# Swapping residues in a nanobody against a bacterial Hedgehog-domain protein

The target is a bacterial Hedgehog N-terminal signalling domain-containing protein.

Target sequence: MLRLKAGVKPKGMQPEILLAIIVARDVCQRLGKECVITSLTDGNHSKNSLHYKGKAVDLRTRDMERGEQAMYRDQMKDRLGDDYDVVLEEDHLHVEFDPK

Starting nanobody: QVQLQESGGGLVQPGGSLRLSCAASGFTFRRYLMSWVRQAPGEGREWVSYITQSGRFTYYADSVKGRFTIARDNVKNTLYLLMDSLKSDDTAVYYCARLDDRYLYFFRLEFYDVWGQGTQVTVSS

Computed backbone of the complex, before any changes:
Amino acid sequence: MLRLKAGVKPKGMQPEILLAIIVARDVCQRLGKECVITSLTDGNHSKNSLHYKGKAVDLRTRDMERGEQAMYRDQMKDRLGDDYDVVLEEDHLHVEFDPK
Amino acid sequence: QVQLQESGGGLVQPGGSLRLSCAASGFTFRRYLMSWVRQAPGEGREWVSYITQSGRFTYYADSVKGRFTIARDNVKNTLYLLMDSLKSDDTAVYYCARLDDRYLYFFRLEFYDVWGQGTQVTVSS
Repeated sequence: MLRLKAGVKPKGMQPEILLAIIVARDVCQRLGKECVITSLTDGNHSKNSLHYKGKAVDLRTRDMERGEQAMYRDQMKDRLGDDYDVVLEEDHLHVEFDPK
Repeated sequence: QVQLQESGGGLVQPGGSLRLSCAASGFTFRRYLMSWVRQAPGEGREWVSYITQSGRFTYYADSVKGRFTIARDNVKNTLYLLMDSLKSDDTAVYYCARLDDRYLYFFRLEFYDVWGQGTQVTVSS
């Protein structure tokens, strides 16, 4: 299942982030976990954040064990490739589209 | 018909090297997470190494870290295990295994749905 956390604003999301969300939903299903989007274009990020340009998404990980979080990160990196930056943070997985 | 077929096993002296191959057929190899699993005489199966679909991420049991290298060739549909610095404790039948695509828990052997017949590796002086 895919859910938006209360207050998440999808307006302005780029298609490349929709692809990332589709992959994330599949990875969560294989972990037996719900896929929860915790931030898109909303929230309180740095001034130049790719979130505000619709090029980033934060995904819930706090309900996962450390090993599961590592598998989530690595599957996202493996399937999305080098145009995406995937960073495992304290309580979420940060995914951004940033082609070099 | 879905198949995995291992090759490259044999007798080798301690400190020696071997390269195992596993030919995959009957399924879209590049879409599956793959592992090597071994079974020593009189023991249960032991997970050895795991590789992601693209080959970009690899994982190893502590007992083989730094000595074994897993790799895959998605053009040739082949999985590899390069074994260096072999010890007598590495003597086992080595199996190529496909993780069921419904799961990510690579350390749980019950989630592997296709297995090869195995290839014998014997390390002795």

Every structure and change in binding described here is a computer prediction, with nothing measured in the lab.

## Round 1: R102N/L104W

There is reason to expect that R102N/L104W, in the binder's CDR3 loop (numbered sequentially), makes binding stronger. The larger W104 keeps leucine's backbone hydrogen bond with target R30 and its packing against R30 and Q75, but trades the target's L31 and M71 for V27 and R79. Binder position 102 only grazes R30 before and after, while neighboring D101 gains a salt bridge to it.

The new packing or the salt bridge could explain the gain, and neither swap can take sole credit. This variant becomes the current lead.

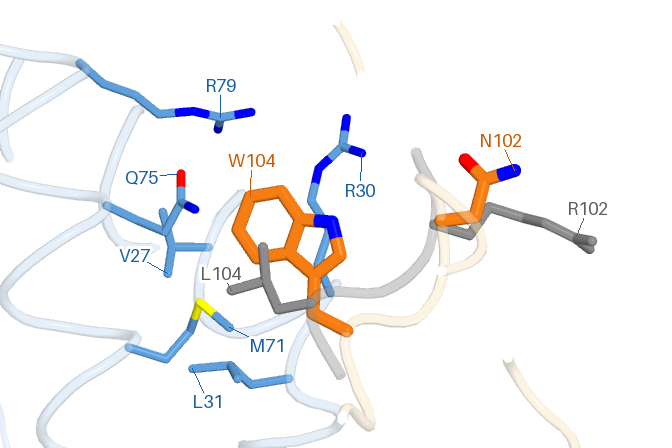
R102N/L104W near target V27, R30, Q75 and R79, with old side chains in gray, new ones in orange and target residues in blue. Here and below, any dashes link polar atoms that lie close in one sampled model; the text counts only contacts that most of the models share.

## Round 2: F57R/W104L

In our computational screen, F57R/W104L is predicted to weaken binding sharply. In the binder's CDR2 loop, F57 rests against target D74, K77 and D78. Arginine loses the D78 contact and brings a positive charge close to K77, a plausible source of repulsion. Binder L104 recovers target L31 and M71 but gives up R79, and binder D101 loses its salt bridge. Neither swap is kept.

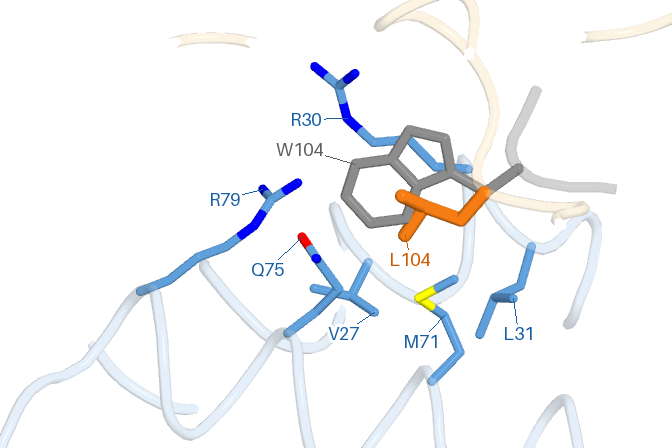
W104L among target V27, R30, L31, M71, Q75 and R79.

## Round 3: S54R/F57E

S54R/F57E likely favors complex formation, according to the prediction. Where binder S54 offers target D78 a hydrogen bond, arginine supplies a salt bridge, packing and a backbone hydrogen bond, although binder R56 loses its own salt bridge there. E57 keeps phenylalanine's contact with target D74 and K77 but leaves D78, and binder Y50 gains a hydrogen bond to D74.

Arginine is a natural partner for acidic D78. Glutamate is a more mixed fit, since it sits near the like charge of D74, though positive K77 may compensate. Both swaps join the current lead.

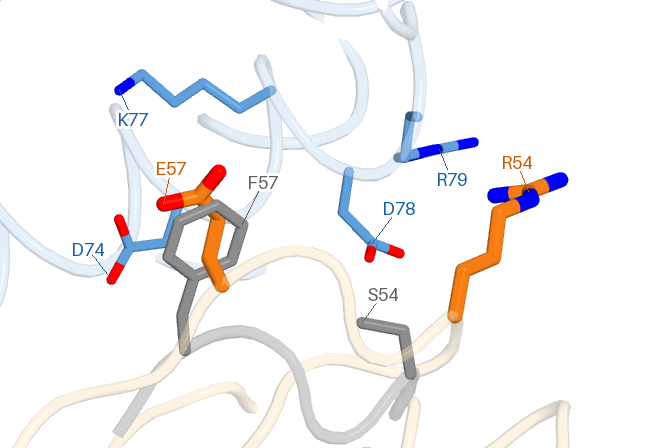
S54R/F57E beside target D74, K77 and D78.

## Round 4: T52K/W104T

The predicted interaction between the target and the T52K/W104T variant suffers badly. In the current lead, binder T52 nestles against target D74 and D78 and hydrogen-bonds to the latter, while W104 covers target V27, R30, M71 and Q75. The variant cannot be placed reliably, so its contacts are unknown. Lysine may be too long for the first site, or threonine too small for the second. The lead stands.

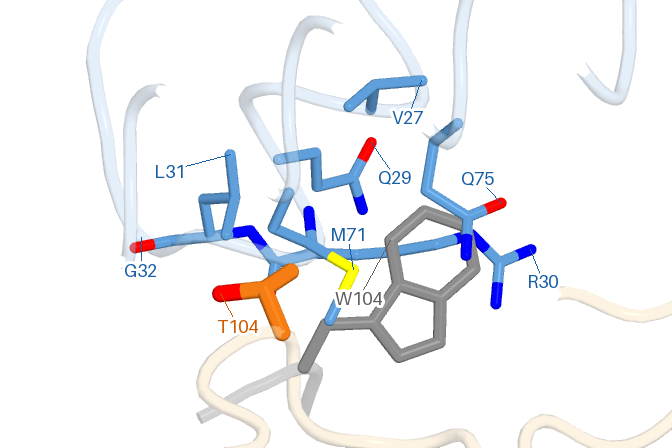
W104T laid onto the lead's pose, near target V27, R30, M71 and Q75.

## Round 5: E57Y/W104L

E57Y/W104L in the binder comes with a forecast of much weaker binding. Tyrosine removes the like-charge pairing with target D74 and reaches D78, and leucine adds target L31 to tryptophan's contacts. Both look harmless locally. However, binder R54 loses its salt bridge to D78, and binder R56 exchanges its hydrogen bonds there for a salt bridge with target D82. That looser hold on D78 may be the cost, and the swaps are dropped.

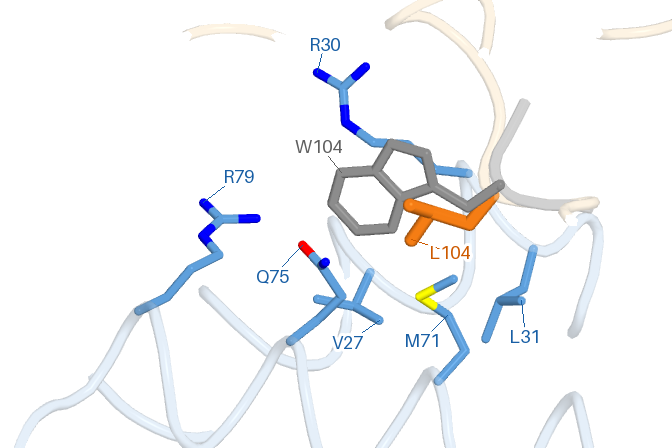
W104L with target V27, R30, L31, M71 and Q75 around it.

## Round 6: T52S/F107Y

There is reason to expect that T52S/F107Y makes binding far weaker. Both changes are small: serine removes a methyl group from binder T52, which sits against target D74 and D78, and tyrosine adds a hydroxyl to binder F107, which leans on target E68. No trustworthy pose emerges, so contacts cannot explain the size of the drop. The current lead is unchanged.

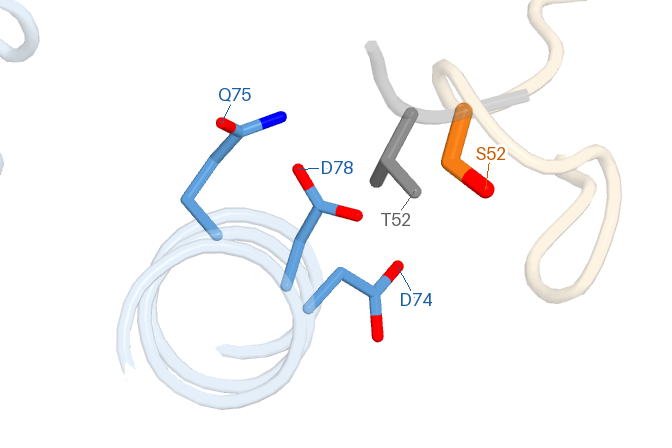
T52S next to target D74, Q75 and D78.

## Round 7: E57K/F107Y

In our screen, E57K/F107Y is predicted to weaken binding greatly. Lysine reverses the binder's charge beside target D74 and K77, and tyrosine again alters the ring that meets target E68. Repulsion from K77 would fit the arginine result in round 2, but the modelled complex is too uncertain to show it. Neither swap goes forward.

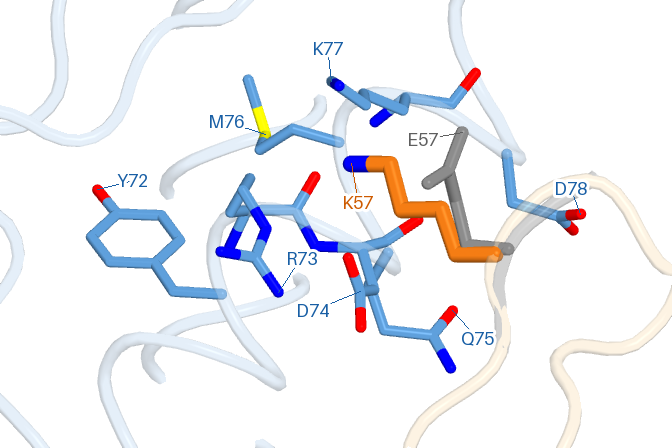
E57K overlaid on the lead's pose, beside target D74, K77 and D78.

## Round 8: Y50I/W104E

Y50I/W104E is expected to strongly disfavor complex formation. Binder Y50 lies against target M71 and D74, giving D74 a hydrogen bond that isoleucine's side chain cannot make. Glutamate at 104 puts a charge where tryptophan covers the target's greasy V27 and M71. Either could hurt, though without a dependable pose this is only inference. The current lead stays.

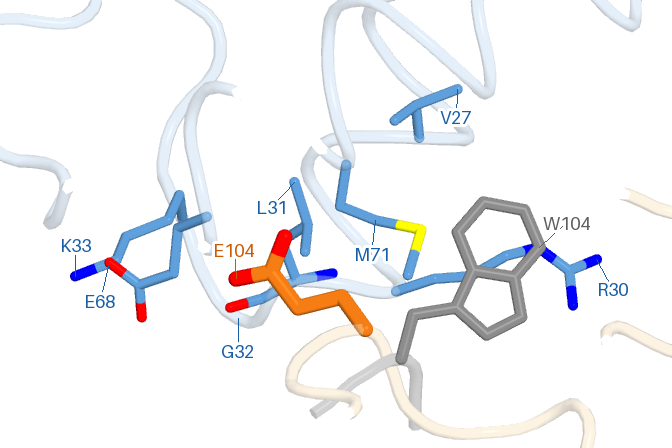
W104E placed on the lead's pose, near target V27, R30, L31 and M71.

## Round 9: Q53Y/E57K

The computed interaction between the target and the Q53Y/E57K variant suffers heavily. Binder Q53 hydrogen-bonds to target Q75, a link that a bulky ring may struggle to reproduce, and lysine at 57 would again sit near target K77. The prediction settles on no convincing arrangement, and the two effects cannot be separated. Both swaps are discarded.

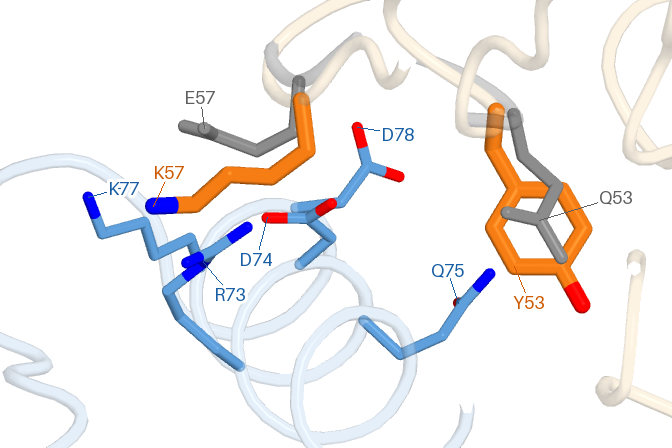
Q53Y/E57K superimposed on the lead's pose, with target D74, Q75, K77 and D78.

## Round 10: R56L/Y59G

For R56L/Y59G in the binder, the prediction is much weaker binding. In the current lead, R56 packs against and hydrogen-bonds with target D78, and Y59 rests on target A70. Leucine has no polar side-chain group to offer, while glycine removes the ring and may loosen the backbone. These remain possibilities, as the variant has no reliable pose. The lead carries on.

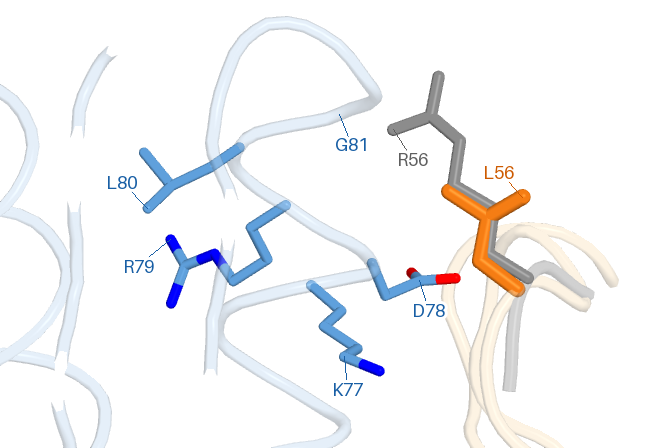
R56L laid onto the lead's pose, near target K77, D78 and G81.

## Round 11: Y50L/T58A

We can expect Y50L/T58A to make binding far weaker. Leucine at 50 loses tyrosine's packing and hydrogen bond with target D74 and only brushes M71. Binder position 58 goes from a glancing touch on D74 to no steady contact.

Binder Y59 picks up a hydrogen bond to D74, but T52 loses its hold on both D74 and D78. This suggests that Y50 may also help seat the surrounding loop. The current lead is retained.

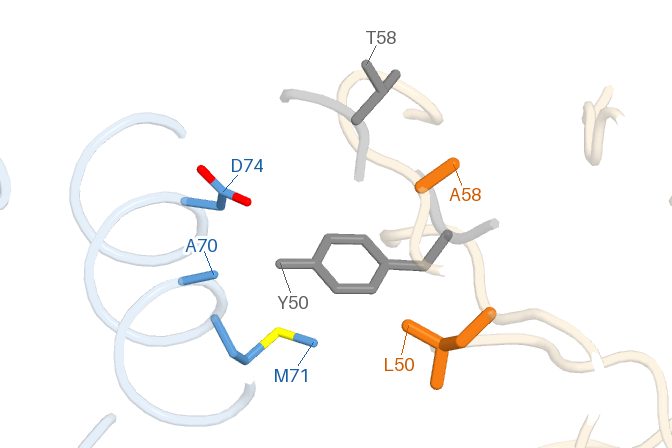
Y50L/T58A facing target A70, M71 and D74.

## Round 12: W104L/Y105H

In our computational screen, W104L/Y105H is predicted to strengthen binding. Leucine preserves tryptophan's packing partners and backbone hydrogen bond with target R30, and adds contact with target L31. Histidine sits against L31 as tyrosine does in the lead, and also hydrogen-bonds to its backbone. Binder D101 loses its salt bridge to R30.

Closer engagement of L31 may explain the gain. Because W104L also appears in rounds 2 and 5, its effect seems to depend on its companions, which casts suspicion on the position 57 swaps there. Both swaps enter the current lead.

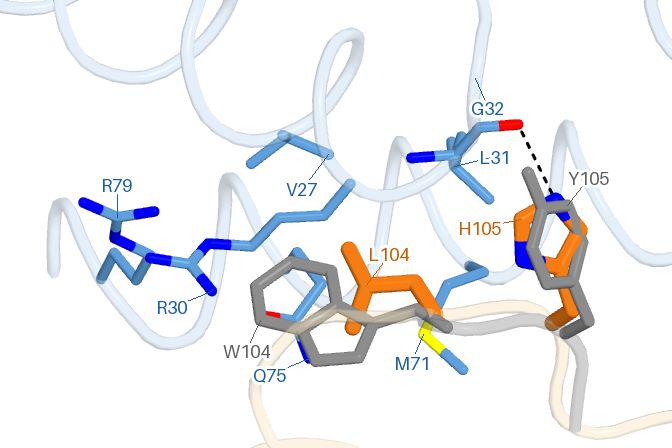
W104L/Y105H beside target V27, R30, L31, G32 and M71.

## Round 13: Y50R/G55F

Y50R/G55F likely disfavors complex formation, and by a wide predicted margin. Arginine replaces tyrosine's hydrogen bonds to target A70 and D74 with a salt bridge to D74. Phenylalanine reaches target D78 and G81, where glycine makes hardly any contact.

Meanwhile, binder R54 stops packing against D78 and R56 loses its hydrogen bonds to it. The new contacts may be displacing more useful ones, and the lead stays as it is.

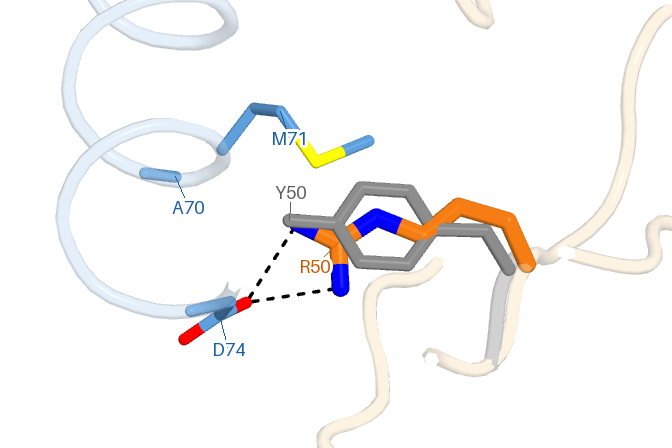
Y50R against target A70, M71 and D74.

## Round 14: L104V/F107S

The modelled interaction between the target and the L104V/F107S variant suffers severely. The shorter valine still meets target R30, L31, M71 and Q75, but loses V27 and the backbone hydrogen bond with R30. Serine gives up phenylalanine's contact with target E68 and finds no lasting substitute. Trimming both side chains probably leaves CDR3 less well seated. Neither swap is adopted.

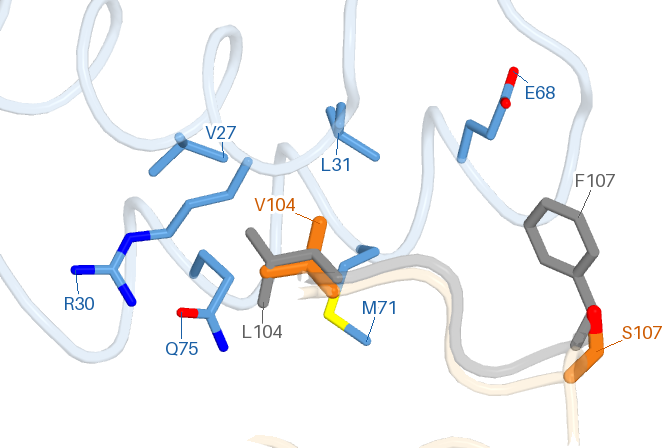
L104V/F107S with target V27, R30, L31, E68 and M71.

## Round 15: E57Y/L104Q

E57Y/L104Q in the binder is computed to weaken binding substantially. Glutamine keeps the backbone hydrogen bond with target R30, but loses V27 and sets a polar amide against nonpolar L31 and M71. Tyrosine adds contact with target D78 while binder R56 leaves it for target D82. A similar shift occurs in round 5, suggesting that Y57 competes with R56 for room at D78. The current lead holds.

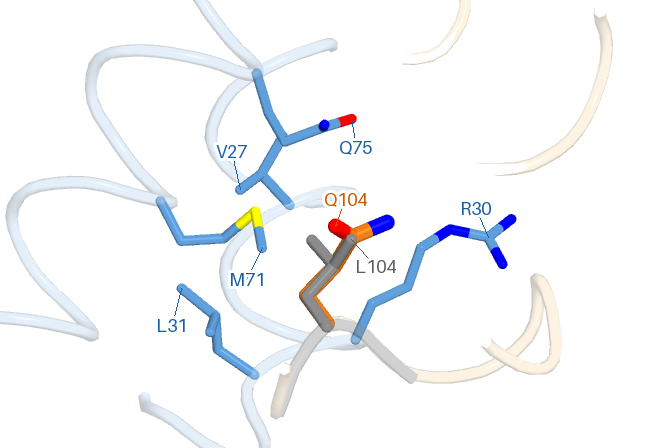
L104Q amid target V27, R30, L31, M71 and Q75.

## Round 16: L33V/Y50W

There is reason to expect that L33V/Y50W makes binding much weaker. In the binder's CDR1, valine touches target M71 as leucine does. Tryptophan at 50 lies against target G67 and M71, but lacks tyrosine's hydrogen bonds to D74 and the A70 backbone. Binder R56 also lets go of target D78. The missing polar contacts are a plausible cause, and the swaps are left out.

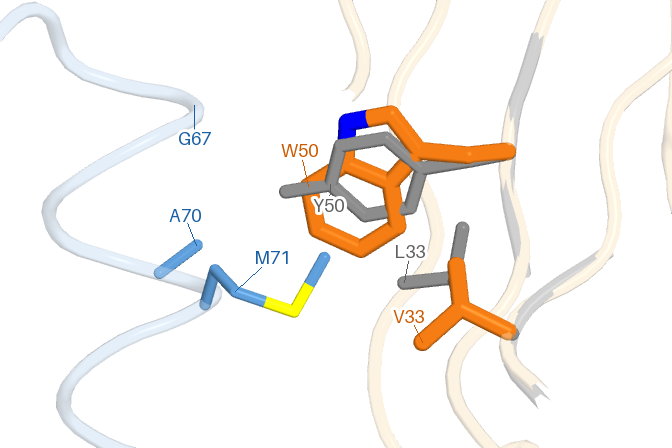
L33V/Y50W near target G67, A70 and M71, with the old binder laid onto the new pose.

## What this target wants from a binder

The best design is the lead from round 12, predicted to bind far better than the start. It carries S54R/F57E/R102N/Y105H, with position 104 back at leucine.

Final sequence: QVQLQESGGGLVQPGGSLRLSCAASGFTFRRYLMSWVRQAPGEGREWVSYITQRGRETYYADSVKGRFTIARDNVKNTLYLLMDSLKSDDTAVYYCARLDDNYLHFFRLEFYDVWGQGTQVTVSS

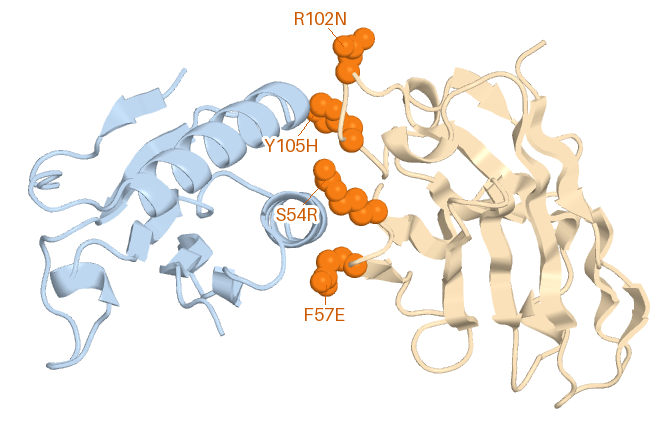
The whole final complex, with the target in pale blue, the binder in pale orange and side chains that differ from the start as orange spheres.

Since swaps come in pairs, preferences at single positions are inferences. Along the target helix bearing D74, Q75, K77 and D78, the predictions favor a polar CDR2. Binder Y50 supplies a ring for M71 and a hydroxyl for D74, Q53 offers an amide to Q75, and compact T52 joins positively charged R54 and R56 around D78. At binder position 57, designs with glutamate do best despite the nearby D74.

Around target V27, L31 and M71, the predictions favor a sizeable hydrophobic residue at binder position 104, either leucine or tryptophan, with its backbone bonded to target R30. The best combination pairs leucine with H105, which hydrogen-bonds to the L31 backbone, and keeps F107 against target E68.

The predictions argue against replacing binder Y50 or T52, against positive charge or tyrosine at 57, and against small, polar or charged side chains at 104. They also discourage adding contacts at the expense of the hydrogen bonds around target D78.